# Designing a minibinder for a Chlorovirus Mpv17 / PMP22 family protein

A lone tyrosine, with a hydroxyl at the tip of its ring, stands out in the largely helical, hydrophobic site on our target, an Mpv17 / PMP22 family protein from Chlorovirus.

The target sequence: MVYLCSEYKTQMTLTVPTSIRLALISTATSVSVDIALQRMSRRKYDLKRTLRTGGFAFTSSFPQNAYFSYIGKVCNGPVQKTMVNQFLFAPVNITAGIAWNLALQNRMGDIKETVRTNILPGLSEGAAYWIPLNMLIFSMVPMQHHFVTFKLAGIPAKFIFVARTNKN

The starting binder, 67 residues long: SAFVEALREEVDDPMTRRIVAVLFEASVRSFEEARRRLSDDDDDDDDKRTLDAILAELRELVASFRN

Predicted starting complex, target first:
């Protein structure tokens, strides 16, 4: 397909919307991390889990991109952006991820309890990593790269968390 | 790899690339520690090979974004 219409190659690559490219990068990132984490667990590989992870990454990338653009316009400086990220975006994103995964496993009834038991531990365990990193990114990274940079920062976070929980 | 090249093309800001490189270096160090712990429990060469492949990909990311 890449070489079927070489005279249109530049137009085709330029007409792929930025939002689609970022969604694909987000999906590839999350799928790669999930594959790696499943291999580290020594359990049987679960393809359906990888597909759920990729689906959430793709679909959530669109509101996440809109969110980063919006806070870039309405927030005054890195401190406000960090607070909104940590106290609004992170809880919503954790909740949405739990709901997505449980709904696709036909476990809608488990969503409320799973959110209740995981929201505060998930936020507090990551705060030492995420709060300084939010300040750094919002201070030094151009607004157009905020989404990608935060997505990539999630990779080390997941590996660090897995390394700590698998120390035994 | 094609993923590393695509990511480098999307992130074209030098300061952002430095920040990403630092983040991946931290990830590599943490993952090397986890890999070392599995080496001490050693019965499964497939798990070690998978972890080594992931480490190689992360190291390629760091090298690509340093420059």
């Amino acid at each position: 397909m890449v070489y079927l219409c070489s005279e249109y190659k530049t137009q085709m690559t330029l007409t792929v919307p930025t939002s689609i490219r970022l969604a694909l990068i987000s999906t590839a990132t999350s799928v790669s991390v999930d594959i790696a984490l499943q291999r580290m667990s020594r359990r049987k590989y679960d393809l359906k889990r990888t597909l759920r992870t990729g689906g959430f990454a793709f679909t959530s990338s669109f509101p996440q991109n809109a969110y980063f653009s919006y806070i870039g316009k309405v927030c005054n400086g890195p401190v406000q952006k960090t607070m909104v990220n940590q106290f609004l975006f992170a809880p919503v994103n954790i909740t949405a991820g739990i709901a997505w995964n449980l709904a696709l496993q036909n476990r809608m009834g488990d969503i409320k309890e799973t959110v209740r038991t995981n929201i505060l531990p998930g936020l507090s365990e990551g705060a030492a990593y995420w709060i300084p990193l939010n300040m750094l990114i919002f201070s030094m990274v151009p607004m157009q790269h905020h989404f990608v940079t935060f997505k990539l920062a999630g990779i080390p976070a997941k590996f660090i968390f897995v390394a700590r929980t698998n120390k035994n | 790899s094609a993923f590393v090249e695509a990511l480098r093309e999307e992130v074209d800001d030098p300061m952002t690339r430095r920040i990403v490189a630092v983040l991946f270096e931290a990830s590599v160090r943490s993952f090397e520690e986890a890999r070392r712990r599995l080496s001490d429990d050693d019965d499964d060469d497939d798990d070690k090979r998978t972890l080594d492949a992931i480490l190689a990909e992360l190291r390629e990311l760091v090298a690509s974004f340093r420059n």

Every structure here is a computer model, and every effect on binding is computed from such models, not measured. Each round mutates the parent sequence, meaning the best binder so far, and is judged against it.

Round 1. Binder Asp13 lies in a loop, with unknown contacts because the starting design cannot be placed reliably on the target. Would D13V outcompete the parent sequence? No, it is predicted to lose. The variant cannot be placed either, so no contact explains why.

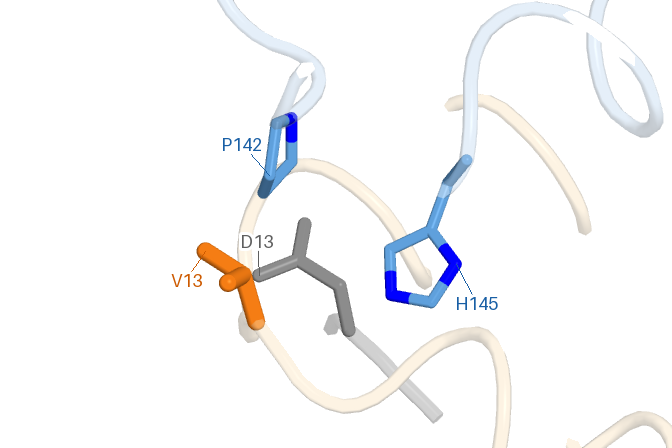
D13V near target Pro142 and His145, with the old side chain gray, the new one orange and target residues blue. These views use one predicted model apiece and draw its polar contacts as dashes; the discussion ignores those that don't recur across predictions.

Round 2. Binder Leu7 sits in helix 1, its partners likewise unknown. What happens to binding with L7G? Predicted binding decreases. There is still no dependable pose, though glycine may cost both hydrophobic surface and helix stability.

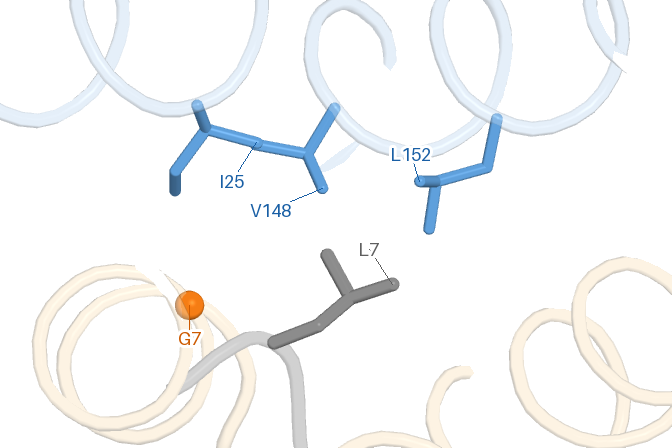
L7G with target Ile25, Val148 and Leu152.

Round 3. Binder Phe31 and Arg35 belong to helix 2 and have no established contacts. Would F31M + R35I bind any differently? Yes, more strongly in the prediction, and this becomes the parent sequence. A pose emerges, with Met31 against target Phe159 and Ile35 grazing target Met40. A flexible hydrocarbon-rich side chain and the removal of a charge may suit this oily patch, but neither mutation can be credited alone.

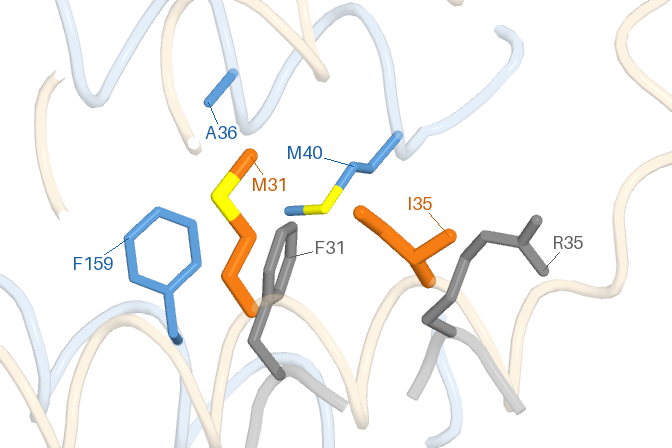
F31M + R35I with target Ala36, Met40 and Phe159.

Round 4. Binder Ala26, in helix 2, just reaches target Pro156. Is A26G an upgrade or a downgrade? Neither: it is computed to be a sideways move, and alanine stays. Gly26 has no lasting contact. Binder Phe24 replaces Leu23 and Ser27 against the proline, and binder Thr16 leaves target His145, a reshuffle with little apparent cost.

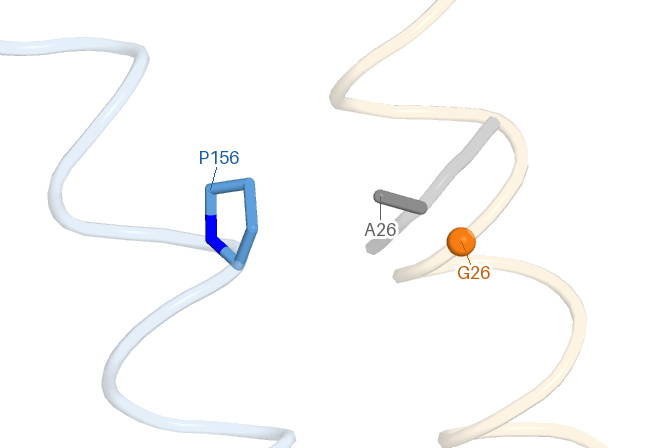
A26G with target Pro156.

Round 5. Binder Leu23, in helix 2, rests on target Leu133, Ala153 and Pro156. Would L23N outcompete the parent sequence? Yes, it is predicted to, and it is carried forward. Asn23 hydrogen-bonds to target Tyr129, while binder Phe3 gains target Thr29 and binder Phe24 gains target Pro156. The benefit could come from partnering the tyrosine, from the added packing, or from both.

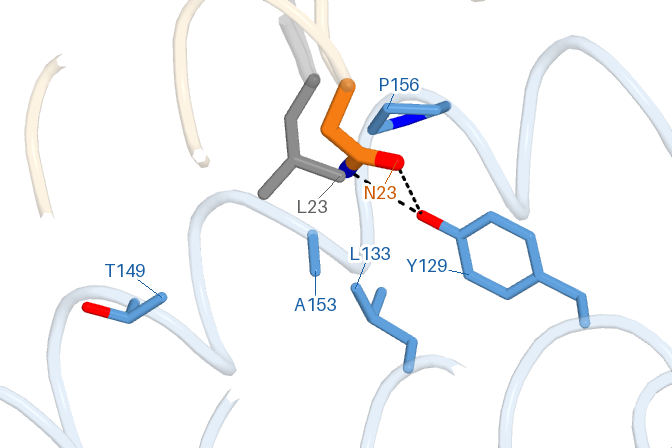
L23N with target Tyr129, Leu133, Ala153 and Pro156.

Round 6. Binder Asn23 bonds to target Tyr129, and binder Thr50, in helix 3, leans on target Arg39. What happens if N23L + T50V is introduced? Modelled binding decreases, so neither is kept. Leu23 recovers its former contacts and Val50 still meets the arginine, but the hydrogen bond goes, along with packing by binder Phe3, Phe24 and Ser27. Undoing round 5 probably contributes, although valine's share is not isolated.

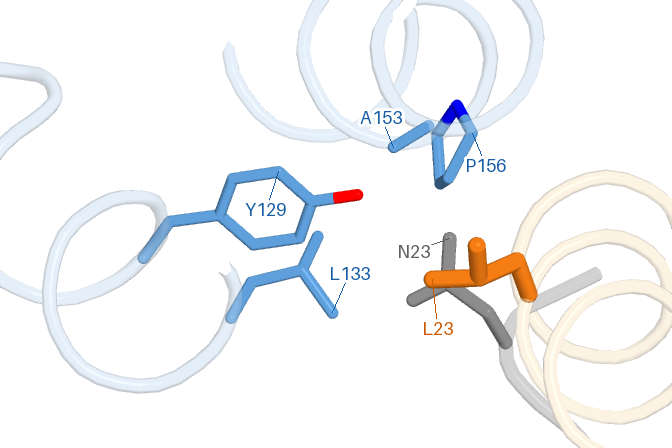
N23L with target Tyr129, Leu133, Ala153 and Pro156.

Round 7. Binder Leu58, in helix 3, only brushes target Ile155. Would L58F change how well the binder holds on? No, essentially no difference is predicted, and the parent sequence stands. Phe58 lies against target Ile155 and Phe159, and binder Ala34 and Ile54 gain contacts. Binder Phe24, Ser27 and Leu38 lose packing, however, so the changes may cancel.

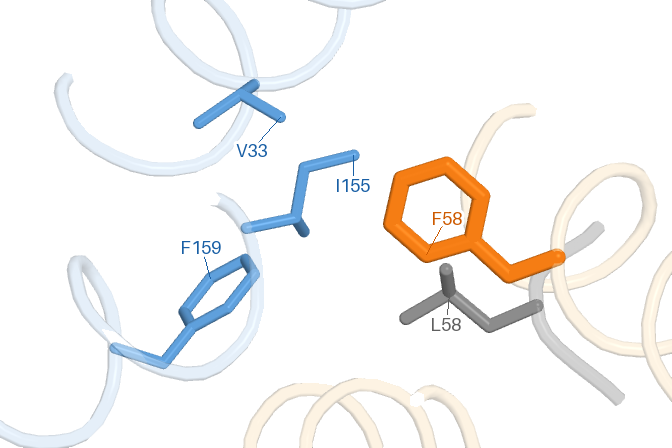
L58F with target Val33, Ile155 and Phe159.

Round 8. Binder Asp43, in an acidic loop, has no consistent contact with the target. Is D43L an upgrade or a downgrade? It is a large predicted downgrade and is dropped. The variant has no reliable pose, and the contacts offer no reason why.

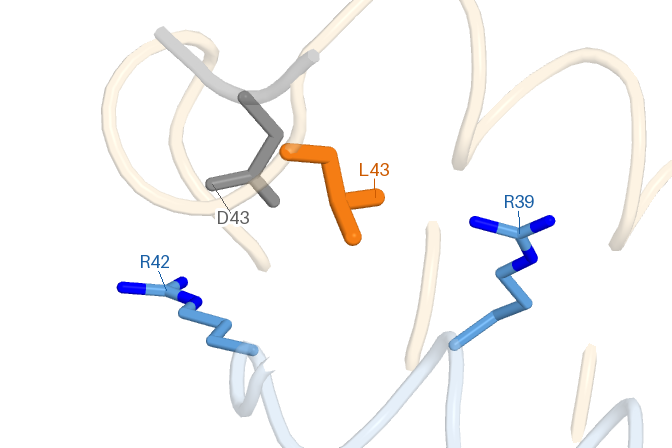
D43L with target Arg39 and Arg42, the variant laid onto the earlier design's pose.

Round 9. Binder Ser64, in helix 3, also lacks a regular partner on the target. Would S64A outcompete the parent sequence? No, it is expected to lose by a wide margin. The binder's placement becomes uncertain, which the contacts do not explain, and alanine ordinarily suits a helix.

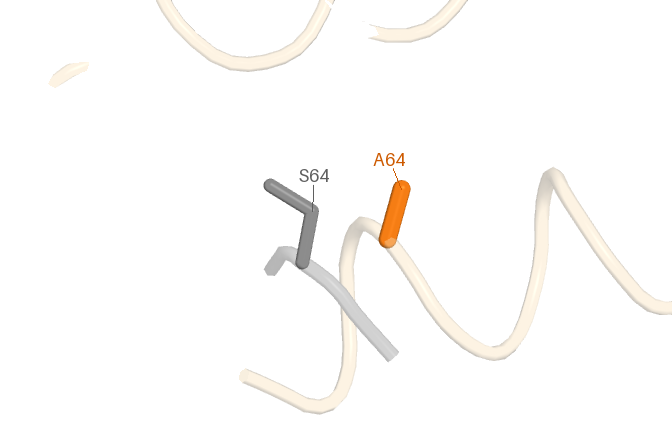
S64A, with no target residue close enough to draw.

Round 10. Binder Glu10, in helix 1, forms a salt bridge with target Arg21 and lies against target Leu22 and Ile25. What does E10Q do to binding? Predicted binding falls sharply, so glutamate stays. The variant finds no settled pose. Glutamine has nearly the same shape but no charge, which suggests that the salt bridge helps anchor the binder.

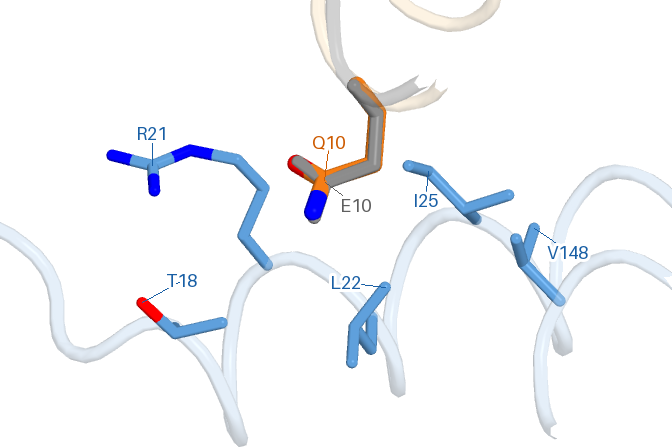
E10Q with target Arg21, Leu22 and Ile25.

Round 11. Binder Asp12, in a loop, hydrogen-bonds to target His145, while binder Thr50 meets target Arg39 and binder Leu58 skims target Ile155. Would D12T + T50V + L58F bind any differently? Yes, more strongly by prediction, and all three join the parent sequence. Thr12 makes a backbone hydrogen bond with the histidine, Val50 stays on the arginine, and Phe58 covers target Ile155 and Phe159. Binder Ala6, Ala34 and Ile54 gain packing, while Ser30, Arg37 and Leu38 lose some. Since L58F alone is neutral, the gain seems to need at least one of its companions.

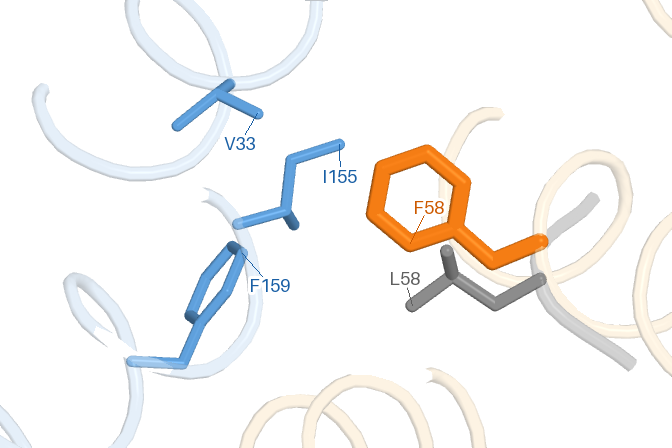
L58F with target Val33, Ile155 and Phe159.

Round 12. Binder Asn23 still bonds to target Tyr129. Is N23L, on its own, an upgrade or a downgrade? It is a predicted upgrade and is kept. Leu23 settles on target Leu152, Ala153 and Pro156, although binder Phe3, Val11 and Ile19 lose contacts. Compared with round 6, the leucine meets target Leu152 in place of Leu133. Perhaps this parent sequence seats it where hydrophobic packing outweighs the hydrogen bond.

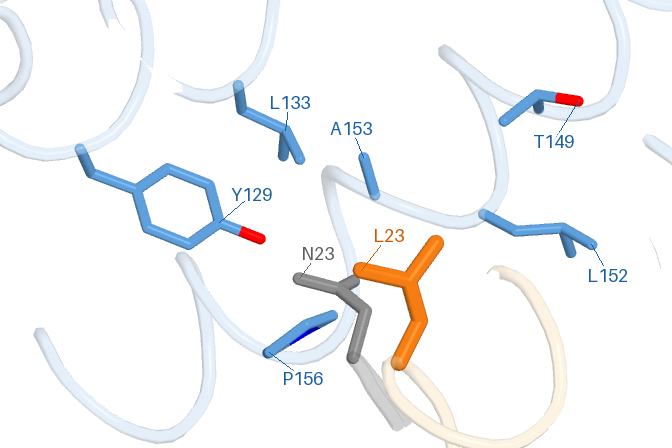
N23L with target Tyr129, Leu133, Leu152, Ala153 and Pro156.

Round 13. Binder Val20, in helix 2, sits against target Leu152. Would V20M outcompete the parent sequence? No, the prediction is that it loses. Met20 spans target Val148, Thr149 and Leu152, but binder Ala6 and Leu23 give up some packing and Thr12 loses its hydrogen bond. The longer side chain may push its neighbors out of position.

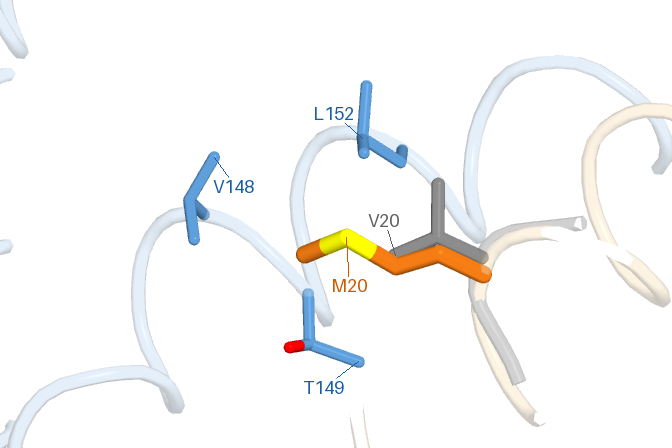
V20M with target Val148, Thr149 and Leu152.

Round 14. Binder Leu23 touches target Leu152, Ala153 and Pro156. What happens with L23Y? Computed binding drops steeply, and leucine stays. Tyr23 contacts target Tyr129, Leu133 and Pro156, and binder Val11 regains target Val148. The bulky ring plausibly fits poorly, offering neither leucine's packing on target Ala153 nor asparagine's hydrogen bond.

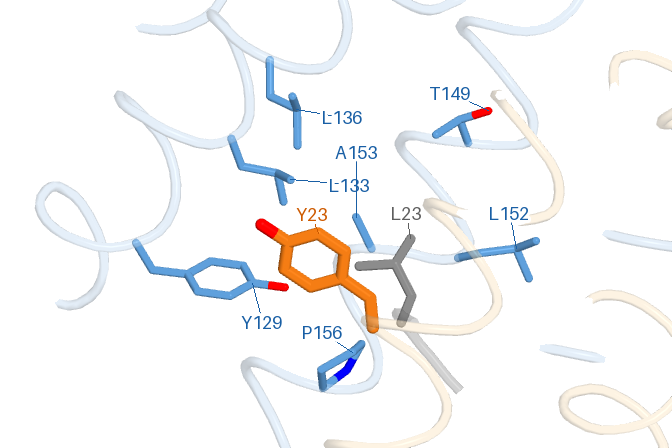
L23Y with target Tyr129, Leu133, Leu152, Ala153 and Pro156.

Round 15. Binder Val11, in a loop, lightly touches target His145 and Val148. Would V11A bind any differently? Yes, far more weakly in the model, so it is discarded. Ala11 grazes only the histidine, and binder Thr12 loses its backbone hydrogen bond. Valine may brace the loop, though these small changes hardly explain so large a loss.

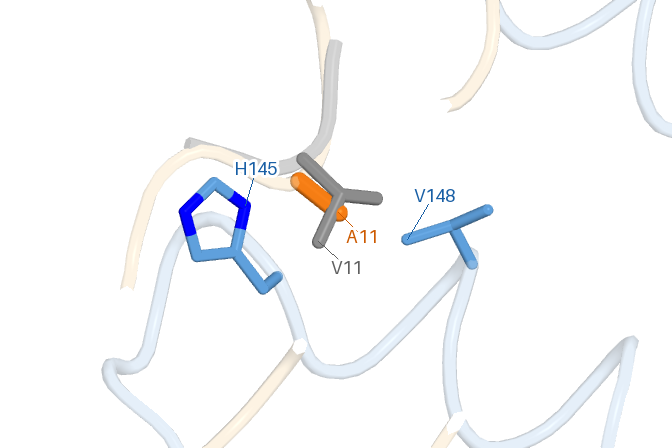
V11A with target His145 and Val148.

Round 16. Binder Asp43 still has no stable contact from its loop. In the present parent sequence, is D43L an upgrade or a downgrade? It is a predicted upgrade and is adopted. Leu43 just reaches target Arg39 and Met40. Binder Phe3, Ala26 and Ser27 gain packing, while Leu23 and Phe58 lose some and Thr12 loses its hydrogen bond. Given round 8, the benefit probably reflects a wider resettling that depends on the intervening mutations.

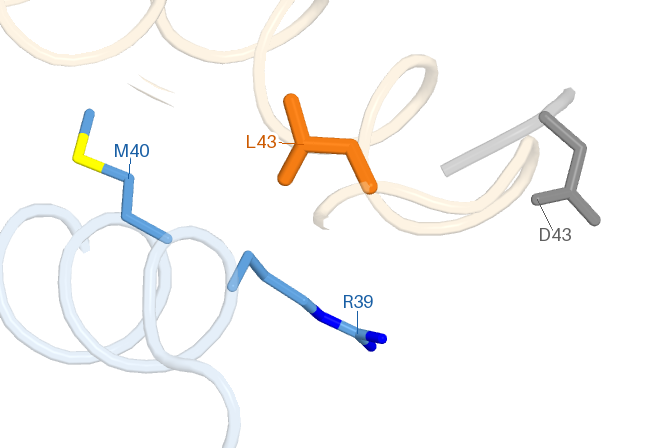
D43L with target Arg39 and Met40, the old binder laid onto the new pose.

The best design therefore carries D12T + F31M + R35I + D43L + T50V + L58F. It is predicted to bind far better than the start, with a confidently modelled interface.

Its sequence: SAFVEALREEVTDPMTRRIVAVLFEASVRSMEEAIRRLSDDDLDDDDKRVLDAILAEFRELVASFRN

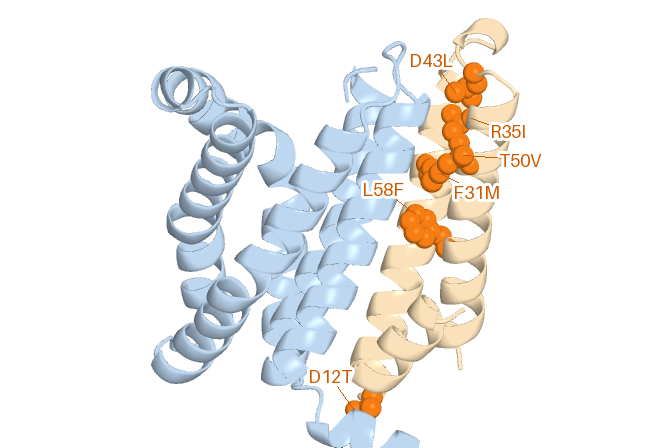
The whole final complex, with the target pale blue, the binder pale orange and side chains that differ from the start as orange spheres.

So what does this target want? The predictions favor a broad hydrophobic face, supported by acidic residues that meet the target's arginines. Binder Glu10 pairs with target Arg21 and has the clearest case for keeping its charge. Binder Asp42 and Asp47 pair with target Arg42 and Arg39, though neither is tested by mutation.

Along that face, binder Phe3 and Leu7 cover target Ile25, and binder Val20, Leu23 and Phe24 gather around target Leu152. Binder Met31 and Ile35, favored as a pair, meet target Met40, with Met31 also reaching target Phe159. In helix 3, binder Val50, Leu51 and Ile54 line the target from Ile35 to Met40, and binder Phe58 rests on target Ile155.

Within the binder, the predictions favor valine at positions 11 and 20 and a medium-sized side chain at 23, with leucine preferred in the final setting. They disfavor neutralizing Glu10, trimming Leu7 or Val11, and placing methionine at 20 or tyrosine at 23. They also favor keeping Asp13 and Ser64, for reasons the contacts leave open. At positions 23 and 43 the preference reverses with the rest of the sequence, so a verdict there holds only for the parent sequence on which it is computed.